Biochemist: The target is a MoaD/ThiS family protein from Verrucomicrobiales.

Target sequence: MPTIAFSKNIRTHVDVDRTAVAGKTVREALDSVLETQPKLGSYLLDDAGGVRKHVAIFINGESIRDREKLSDAVAESDEIFVMQALSGG

Starting minibinder: MVLKFLDKAEKYIDKLDEEEFKKPDKIYEEMIKIVKEDSEEEGDDEESVKLKKRYVRQMYQILLLNIEEGSDPKFAKENLKDFIEFLKRLQ

Here is the predicted structure of the unmutated complex.
């Protein structure tokens, strides 16, 4: 199963550790996490269901290409990393 | 091999001040220089050099995103360090 992990500033707001996820796309992998941590949805996704512009998602260290449908493919051994480039507080 | 490069990149990022974080092209150029120097020391093959350059490109994109969002430089530094830590786990 692929894994998903989150940057420290996201984990400050939502208690979510690195975990194995189901799915063959970024969308499916995120939906898997959101089933157990639905509060992440308002932090990561916009009203249209795409990823918010100050959120970055990486597969094995490379940025995803489809930020709207999150259709990028995810392989069995892939590691997904999600971070928030939040403006100064 | 990649771990040594990542340590050097992290040390470089740690010493940058607020004004330097506003110059992403310069940071990119310096990191590419670190890749070249590290790869010569390690005797890297082409694949290792390409991987390190790909990571620098992703760090550059993170830096640009933080600048576009108006992030405080300390948050940009924290985000780059989080990304480097993630890359270390991939190894």
């Amino acid at each position: 199963m692929p894994t998903i992990a989150f940057s420290k500033n996201i984990r400050t707001h939502v208690d979510v550790d690195r975990t194995a996820v189901a799915g063959k796309t970024v969308r499916e992998a995120l939906d898997s996490v959101l089933e157990t941590q639905p509060k992440l949805g308002s932090y990561l996704l916009d009203d249209a269901g795409g990823v918010r512009k100050h959120v970055a998602i990486f597969i094995n260290g490379e940025s995803i290409r489809d930020r709207e449908k999150l259709s990028d493919a995810v392989a069995e051994s892939d590691e997904i990393f999600v971070m928030q480039a939040l403006s100064g507080g | 091999m990649v771990l040594k490069f990542l340590d050097k990149a992290e040390k470089y990022i740690d010493k940058l001040d607020e004004e330097e974080f506003k110059k992403p092209d310069k940071i990119y150029e310096e990191m590419i220089k670190i890749v070249k120097e590290d790869s010569e020391e390690e005797g890297d093959d082409e694949e290792s050099v390409k991987l390190k350059k790909r990571y620098v490109r992703q760090m550059y994109q993170i830096l640009l995103l933080n600048i576009e969002e108006g992030s405080d430089p300390k948050f940009a530094k924290e985000n780059l360090k989080d990304f480097i830590e993630f890359l270390k786990r991939l190894q």

Structural biologist: Every structure and every effect on binding here is computed, and none is measured.

Biochemist: The binder's D82, in helix 5, lies against target S7 and K8, with a salt bridge to K8 and a hydrogen bond to its backbone. Would the D82W variant bind better or worse than the starting design?

Structural biologist: Far worse, by prediction. Tryptophan yields no reliable bound arrangement, so its contacts cannot be read. Losing the carboxylate and adding bulk may both matter. The starting design remains our template, the best so far, on which each change is made.

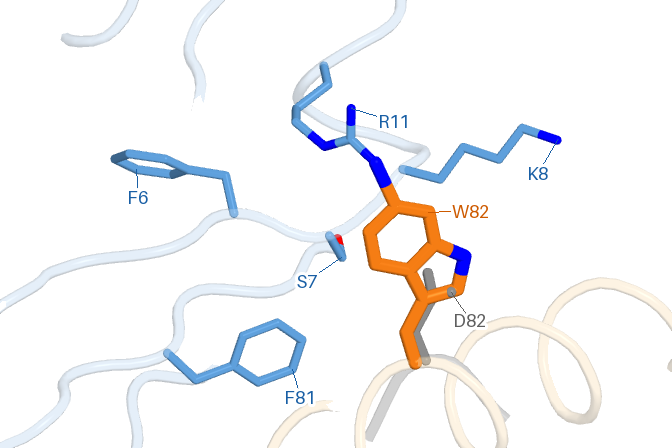
D82W beside target S7, K8 and R11, with the old side chain gray, the new one orange and target residues blue. Here and below, any dashes link polar atoms that lie close in one sampled model; the text counts only contacts that most of the models share.

Biochemist: Binder E69, in helix 4, rests against target H54. Tell me whether E69F leaves binding better or worse.

Structural biologist: Better, the prediction says. The ring keeps H54 and reaches target K53, while binder F75 and F86 pick up target L86 and G61, respectively. Phenylalanine probably covers the histidine ring and the lysine's hydrocarbon stem better than glutamate can. E69F joins the template.

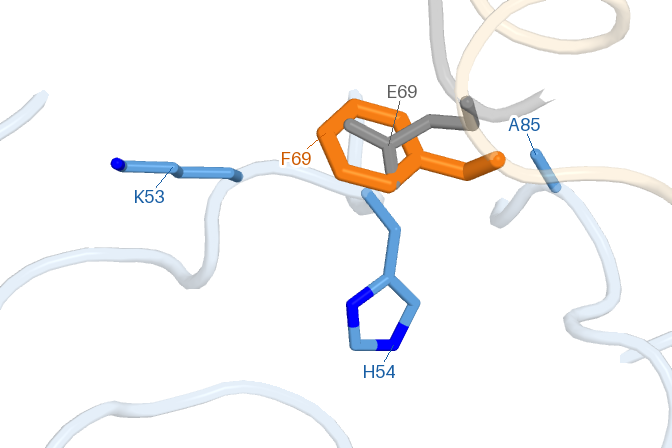
E69F with target K53, H54 and A85.

Biochemist: Binder F83, in helix 5, sits against target F58, G61, F81 and M83. Does the F83M variant gain or lose affinity?

Structural biologist: It loses a great deal of predicted affinity. Methionine retains the other partners but lets go of target M83, and binder F86 slips off target G61. Being hydrophobic seems insufficient here, as a flexible chain probably fills this aromatic patch less well than a flat ring.

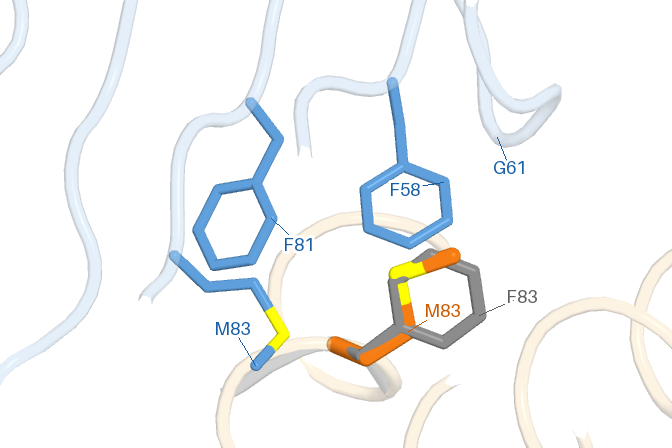
F83M among target F58, G61, F81 and M83.

Biochemist: Binder I62, in helix 4, touches target F58 and M83. Does I62W bring about stronger binding?

Structural biologist: No, modelled binding weakens sharply. Tryptophan keeps target M83 and reaches A56, Q84 and A85, but leaves F58. Binder F86 again loses target G61. The large ring probably cannot fit where isoleucine does, and its wider reach fails to compensate.

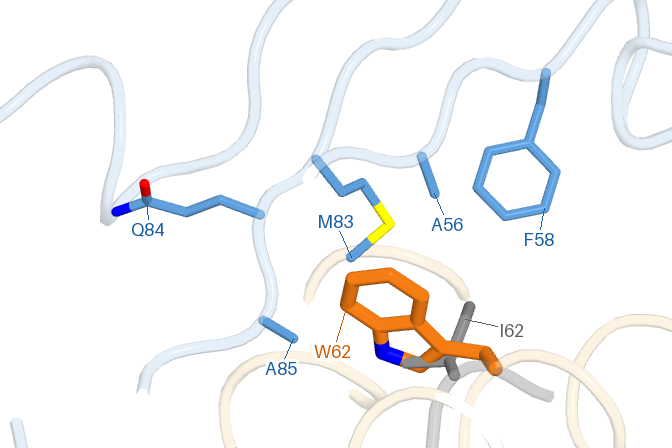
I62W with target A56, F58, M83, Q84 and A85.

Biochemist: Binder Q58, also in helix 4, touches target F58 and hydrogen-bonds to S63. Rate Q58K as a modification.

Structural biologist: Harmful to predicted binding, most likely. Lysine forms a salt bridge with target E62 but gives up both earlier partners. I infer that the hydrogen bond to S63 is worth more than the new charge pair.

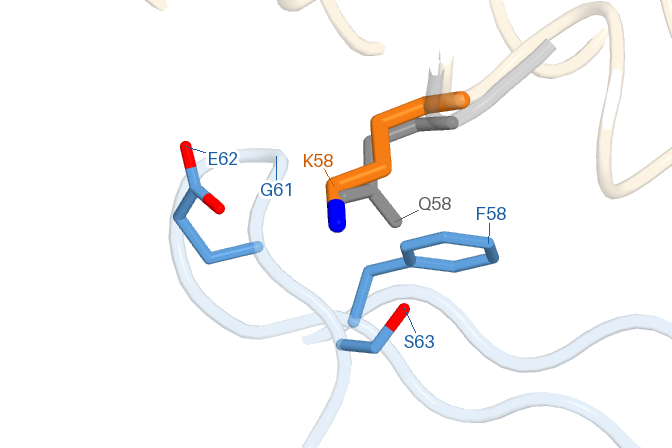
Q58K near target F58, E62 and S63.

Biochemist: A turn earlier, binder R54 forms a salt bridge with target E62. Would R54M bind better or worse than the template?

Structural biologist: Better, as computed. Methionine lies against target G61 and E62, and binder Q58 trades its contact with target F58 for one with E62. An exposed salt bridge often earns little because water competes for both charges, so close nonpolar contact may serve this loop better. R54M is carried forward.

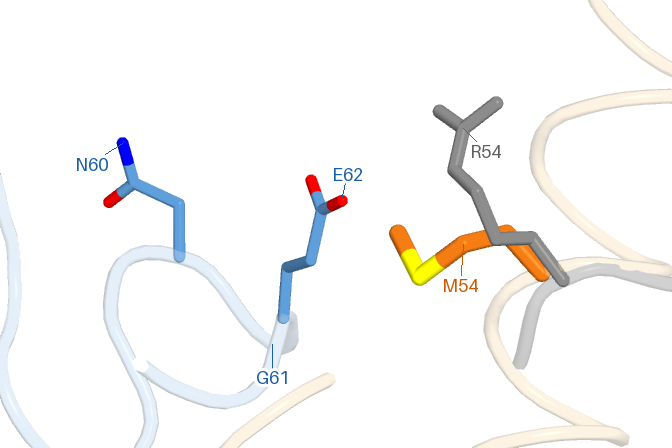
R54M beside target N60, G61 and E62.

Biochemist: Binder Q58 now leans on target E62 and hydrogen-bonds to both the side chain and backbone of S63. Where does Q58I leave binding?

Structural biologist: Far worse in the prediction. Isoleucine touches only target F58, and its side chain cannot make hydrogen bonds. Like lysine, it loses S63, which suggests that glutamine's amide is what this position needs.

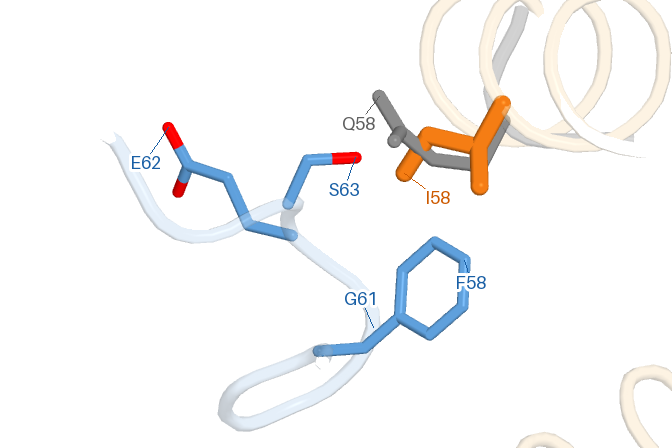
Q58I with target F58, E62 and S63.

Biochemist: Binder D38, in helix 3, has no steady contact with the target. Does D38T gain or lose affinity?

Structural biologist: Neither; predicted affinity is about the same. Threonine also stays clear of the target, so removing the charge appears to matter little. The template keeps D38.

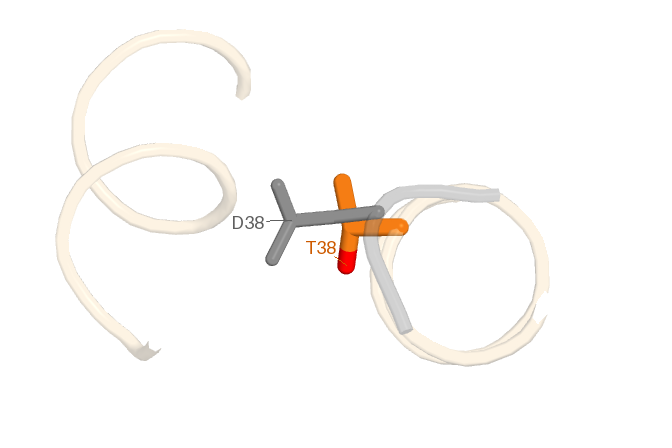
D38T, with no target residue close enough to draw.

Biochemist: Binder I67 is in helix 4 and has no lasting partner on the target. Does I67K strengthen binding?

Structural biologist: No, computed binding roughly matches the template's. Lysine finds no partner either, presumably because this position points away from the target. I67 stays.

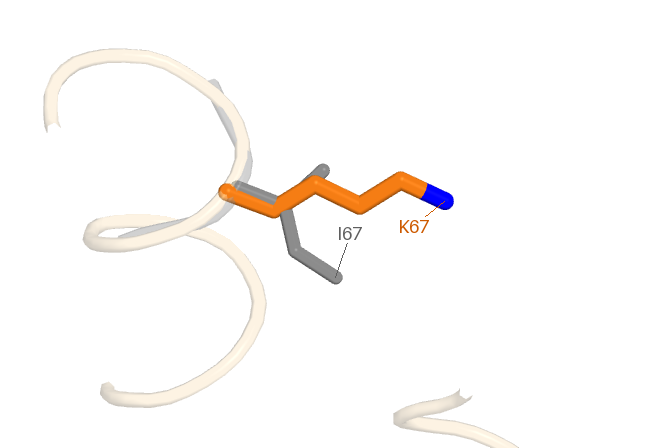
I67K, with no target residue near enough to show.

Biochemist: Binder Q61, on the same helix, also lacks a steady target contact. How would you rate Q61Y?

Structural biologist: Beneficial, going by the prediction. Tyrosine settles against target A56, F58 and S63 and hydrogen-bonds to R67, although binder D82 loses touch with target S7. The ring probably covers surface that glutamine leaves unused, with the hydroxyl supplying a polar link. Q61Y enters the template.

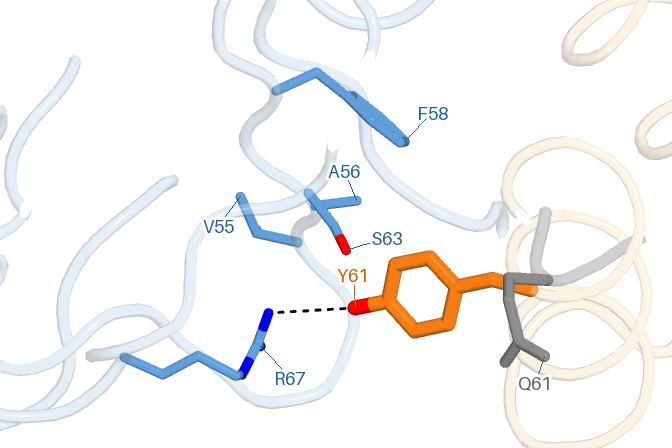
Q61Y with target A56, F58, S63 and R67.

Biochemist: Binder L63, again in helix 4, makes no regular contact with the target. Would L63A bind better or worse?

Structural biologist: Neither; it is predicted to be about the same. Alanine does not reach the target, and the closer contact that appears between binder D82 and target K8 brings no clear benefit. We keep L63.

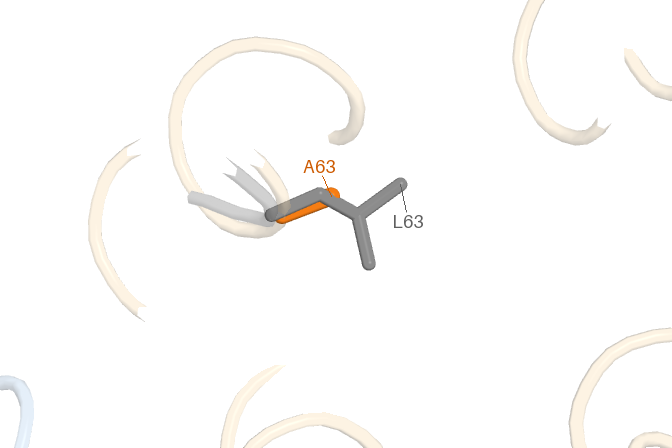
L63A, with no target residue within drawing range.

Biochemist: Binder Y55, in helix 4, only grazes target N60 and G61. Tell me whether Y55R leaves binding better or worse.

Structural biologist: Much worse, as modelled. Arginine hydrogen-bonds to the backbone of target N60, but its neighbours rearrange. Binder M54 loses target G61, and binder Q58 loses target E62 and its bond to the S63 backbone, bonding to the G61 backbone instead. Tyrosine may help hold those neighbours in position despite touching so little itself.

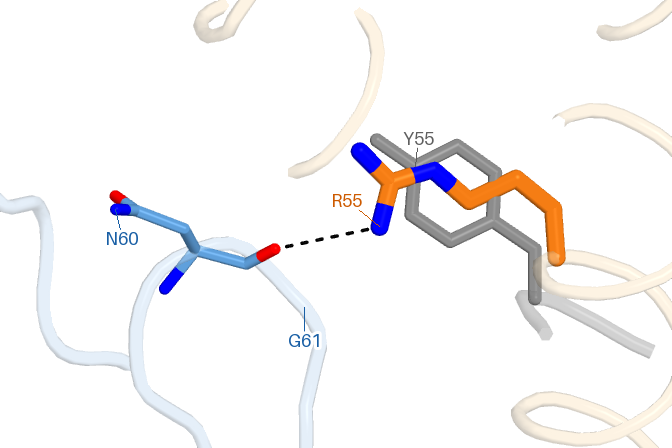
Y55R beside target N60 and G61.

Biochemist: Binder V35, in helix 3, has no persistent target contact. Is affinity gained or lost with V35A?

Structural biologist: Neither; expected affinity is essentially unchanged. Alanine remains off the interface, and binder D82 regains target S7 to no evident effect. The template retains V35.

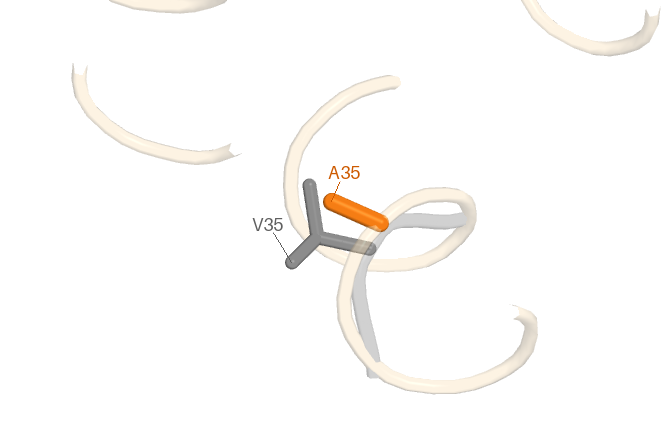
V35A, with no target residue close enough to appear.

Biochemist: In the current template, binder D82 hydrogen-bonds to the backbone of target K8. Does D82P bring stronger binding?

Structural biologist: No, predicted binding falls steeply. Proline loses that bond and merely brushes target F81. Binder N66 also loses target A85, and binder N79 its bond to the backbone of target Q84. Proline may distort helix 5, but tryptophan fares badly here too, so the missing carboxylate is a plausible common cause.

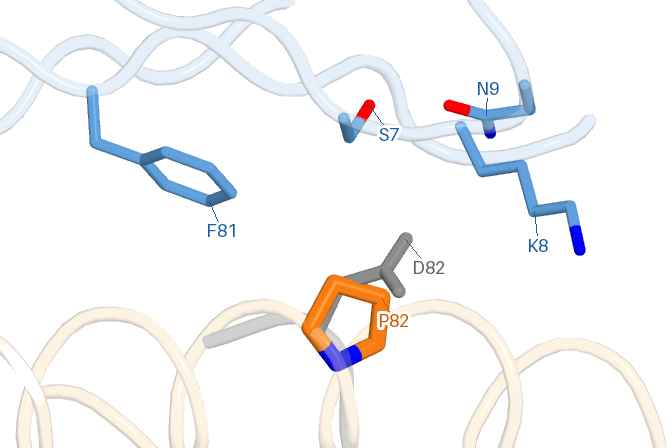
D82P near target S7, K8, N9 and F81.

Biochemist: Binder F86, in helix 5, lies against target N60, E79 and F81. Rate F86D for me.

Structural biologist: Very harmful, by prediction, and the binder shifts on the target. Aspartate touches target S7 and F81, hydrogen-bonds to the K8 backbone and forms a salt bridge with R11. Meanwhile, binder M54 and Q58 come away from target E62, and Q58 loses the backbone of target S63. The ring probably helps seat the whole binder, which the new polar contacts cannot make up for.

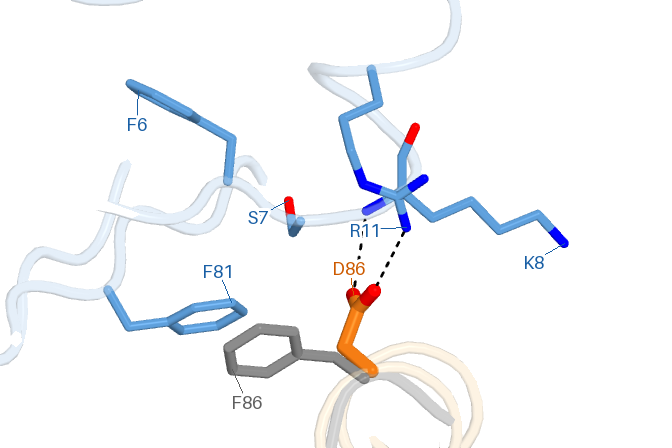
F86D with target S7, K8, R11 and F81, the old binder overlaid on the new pose.

Biochemist: Binder F83 currently contacts target F58, G61 and F81. Would F83N bind better or worse than the template?

Structural biologist: Far worse, the model predicts. Asparagine makes only a glancing contact with target F81, and binder M54, Y61 and F86 lose target G61, A56 and N60, respectively. Together with the methionine result, this suggests that the patch needs the size and shape of an aromatic ring.

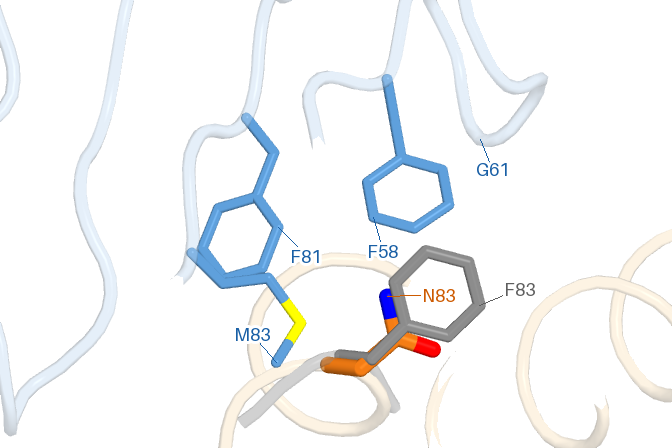
F83N among target F58, G61, F81 and M83.

Biochemist: Binder K23 sits in a loop, without steady target contact. Does K23D leave binding better or worse?

Structural biologist: Neither; predicted binding looks about equal. Aspartate makes no contact there either. Binder D82 recovers its salt bridge with target K8, again without a clear gain, so K23 stays.

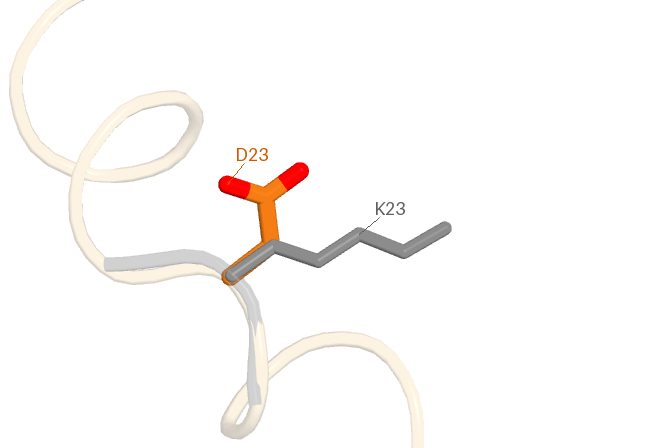
K23D, with no target residue nearby to draw.

Biochemist: Which design comes out best overall?

Structural biologist: The one carrying R54M, Q61Y and E69F. It is predicted to bind far better than the starting design, and its interface is modelled with confidence.

Final sequence: MVLKFLDKAEKYIDKLDEEEFKKPDKIYEEMIKIVKEDSEEEGDDEESVKLKKMYVRQMYYILLLNIEFGSDPKFAKENLKDFIEFLKRLQ

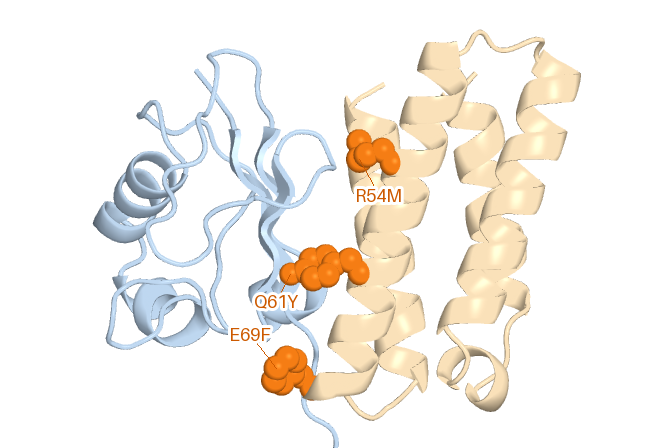
The whole final complex, with the target pale blue, the binder pale orange and side chains that differ from the start as orange spheres.

Biochemist: What does this target want from a binder?

Structural biologist: The predictions favor a largely hydrophobic face on helices 4 and 5, centred on target F58, F81 and M83. That means aromatic rings at binder positions 83 and 86 and a compact, branched side chain at 62. Around this core, they favor methionine at 54 against target G61 and E62, tyrosine at 61 reaching target R67, and phenylalanine at 69 against target K53 and H54.

They also favor keeping binder Q58 for its hydrogen bonds to target S63, D82 for the backbone of target K8, and Y55 for its apparent support of its neighbours. Binder L65, N66, N79, R89 and L90 contact the target too, but no variant tests them.

The things to avoid are tryptophan at 62 or 82, proline at 82, replacing the rings at 55, 83 or 86, and giving up the S63 hydrogen bonds for a charge pair or a hydrophobic contact. A new salt bridge does not guarantee better predicted binding, and the changes at binder positions 23, 35, 38, 63 and 67, which never engage the target, make little difference.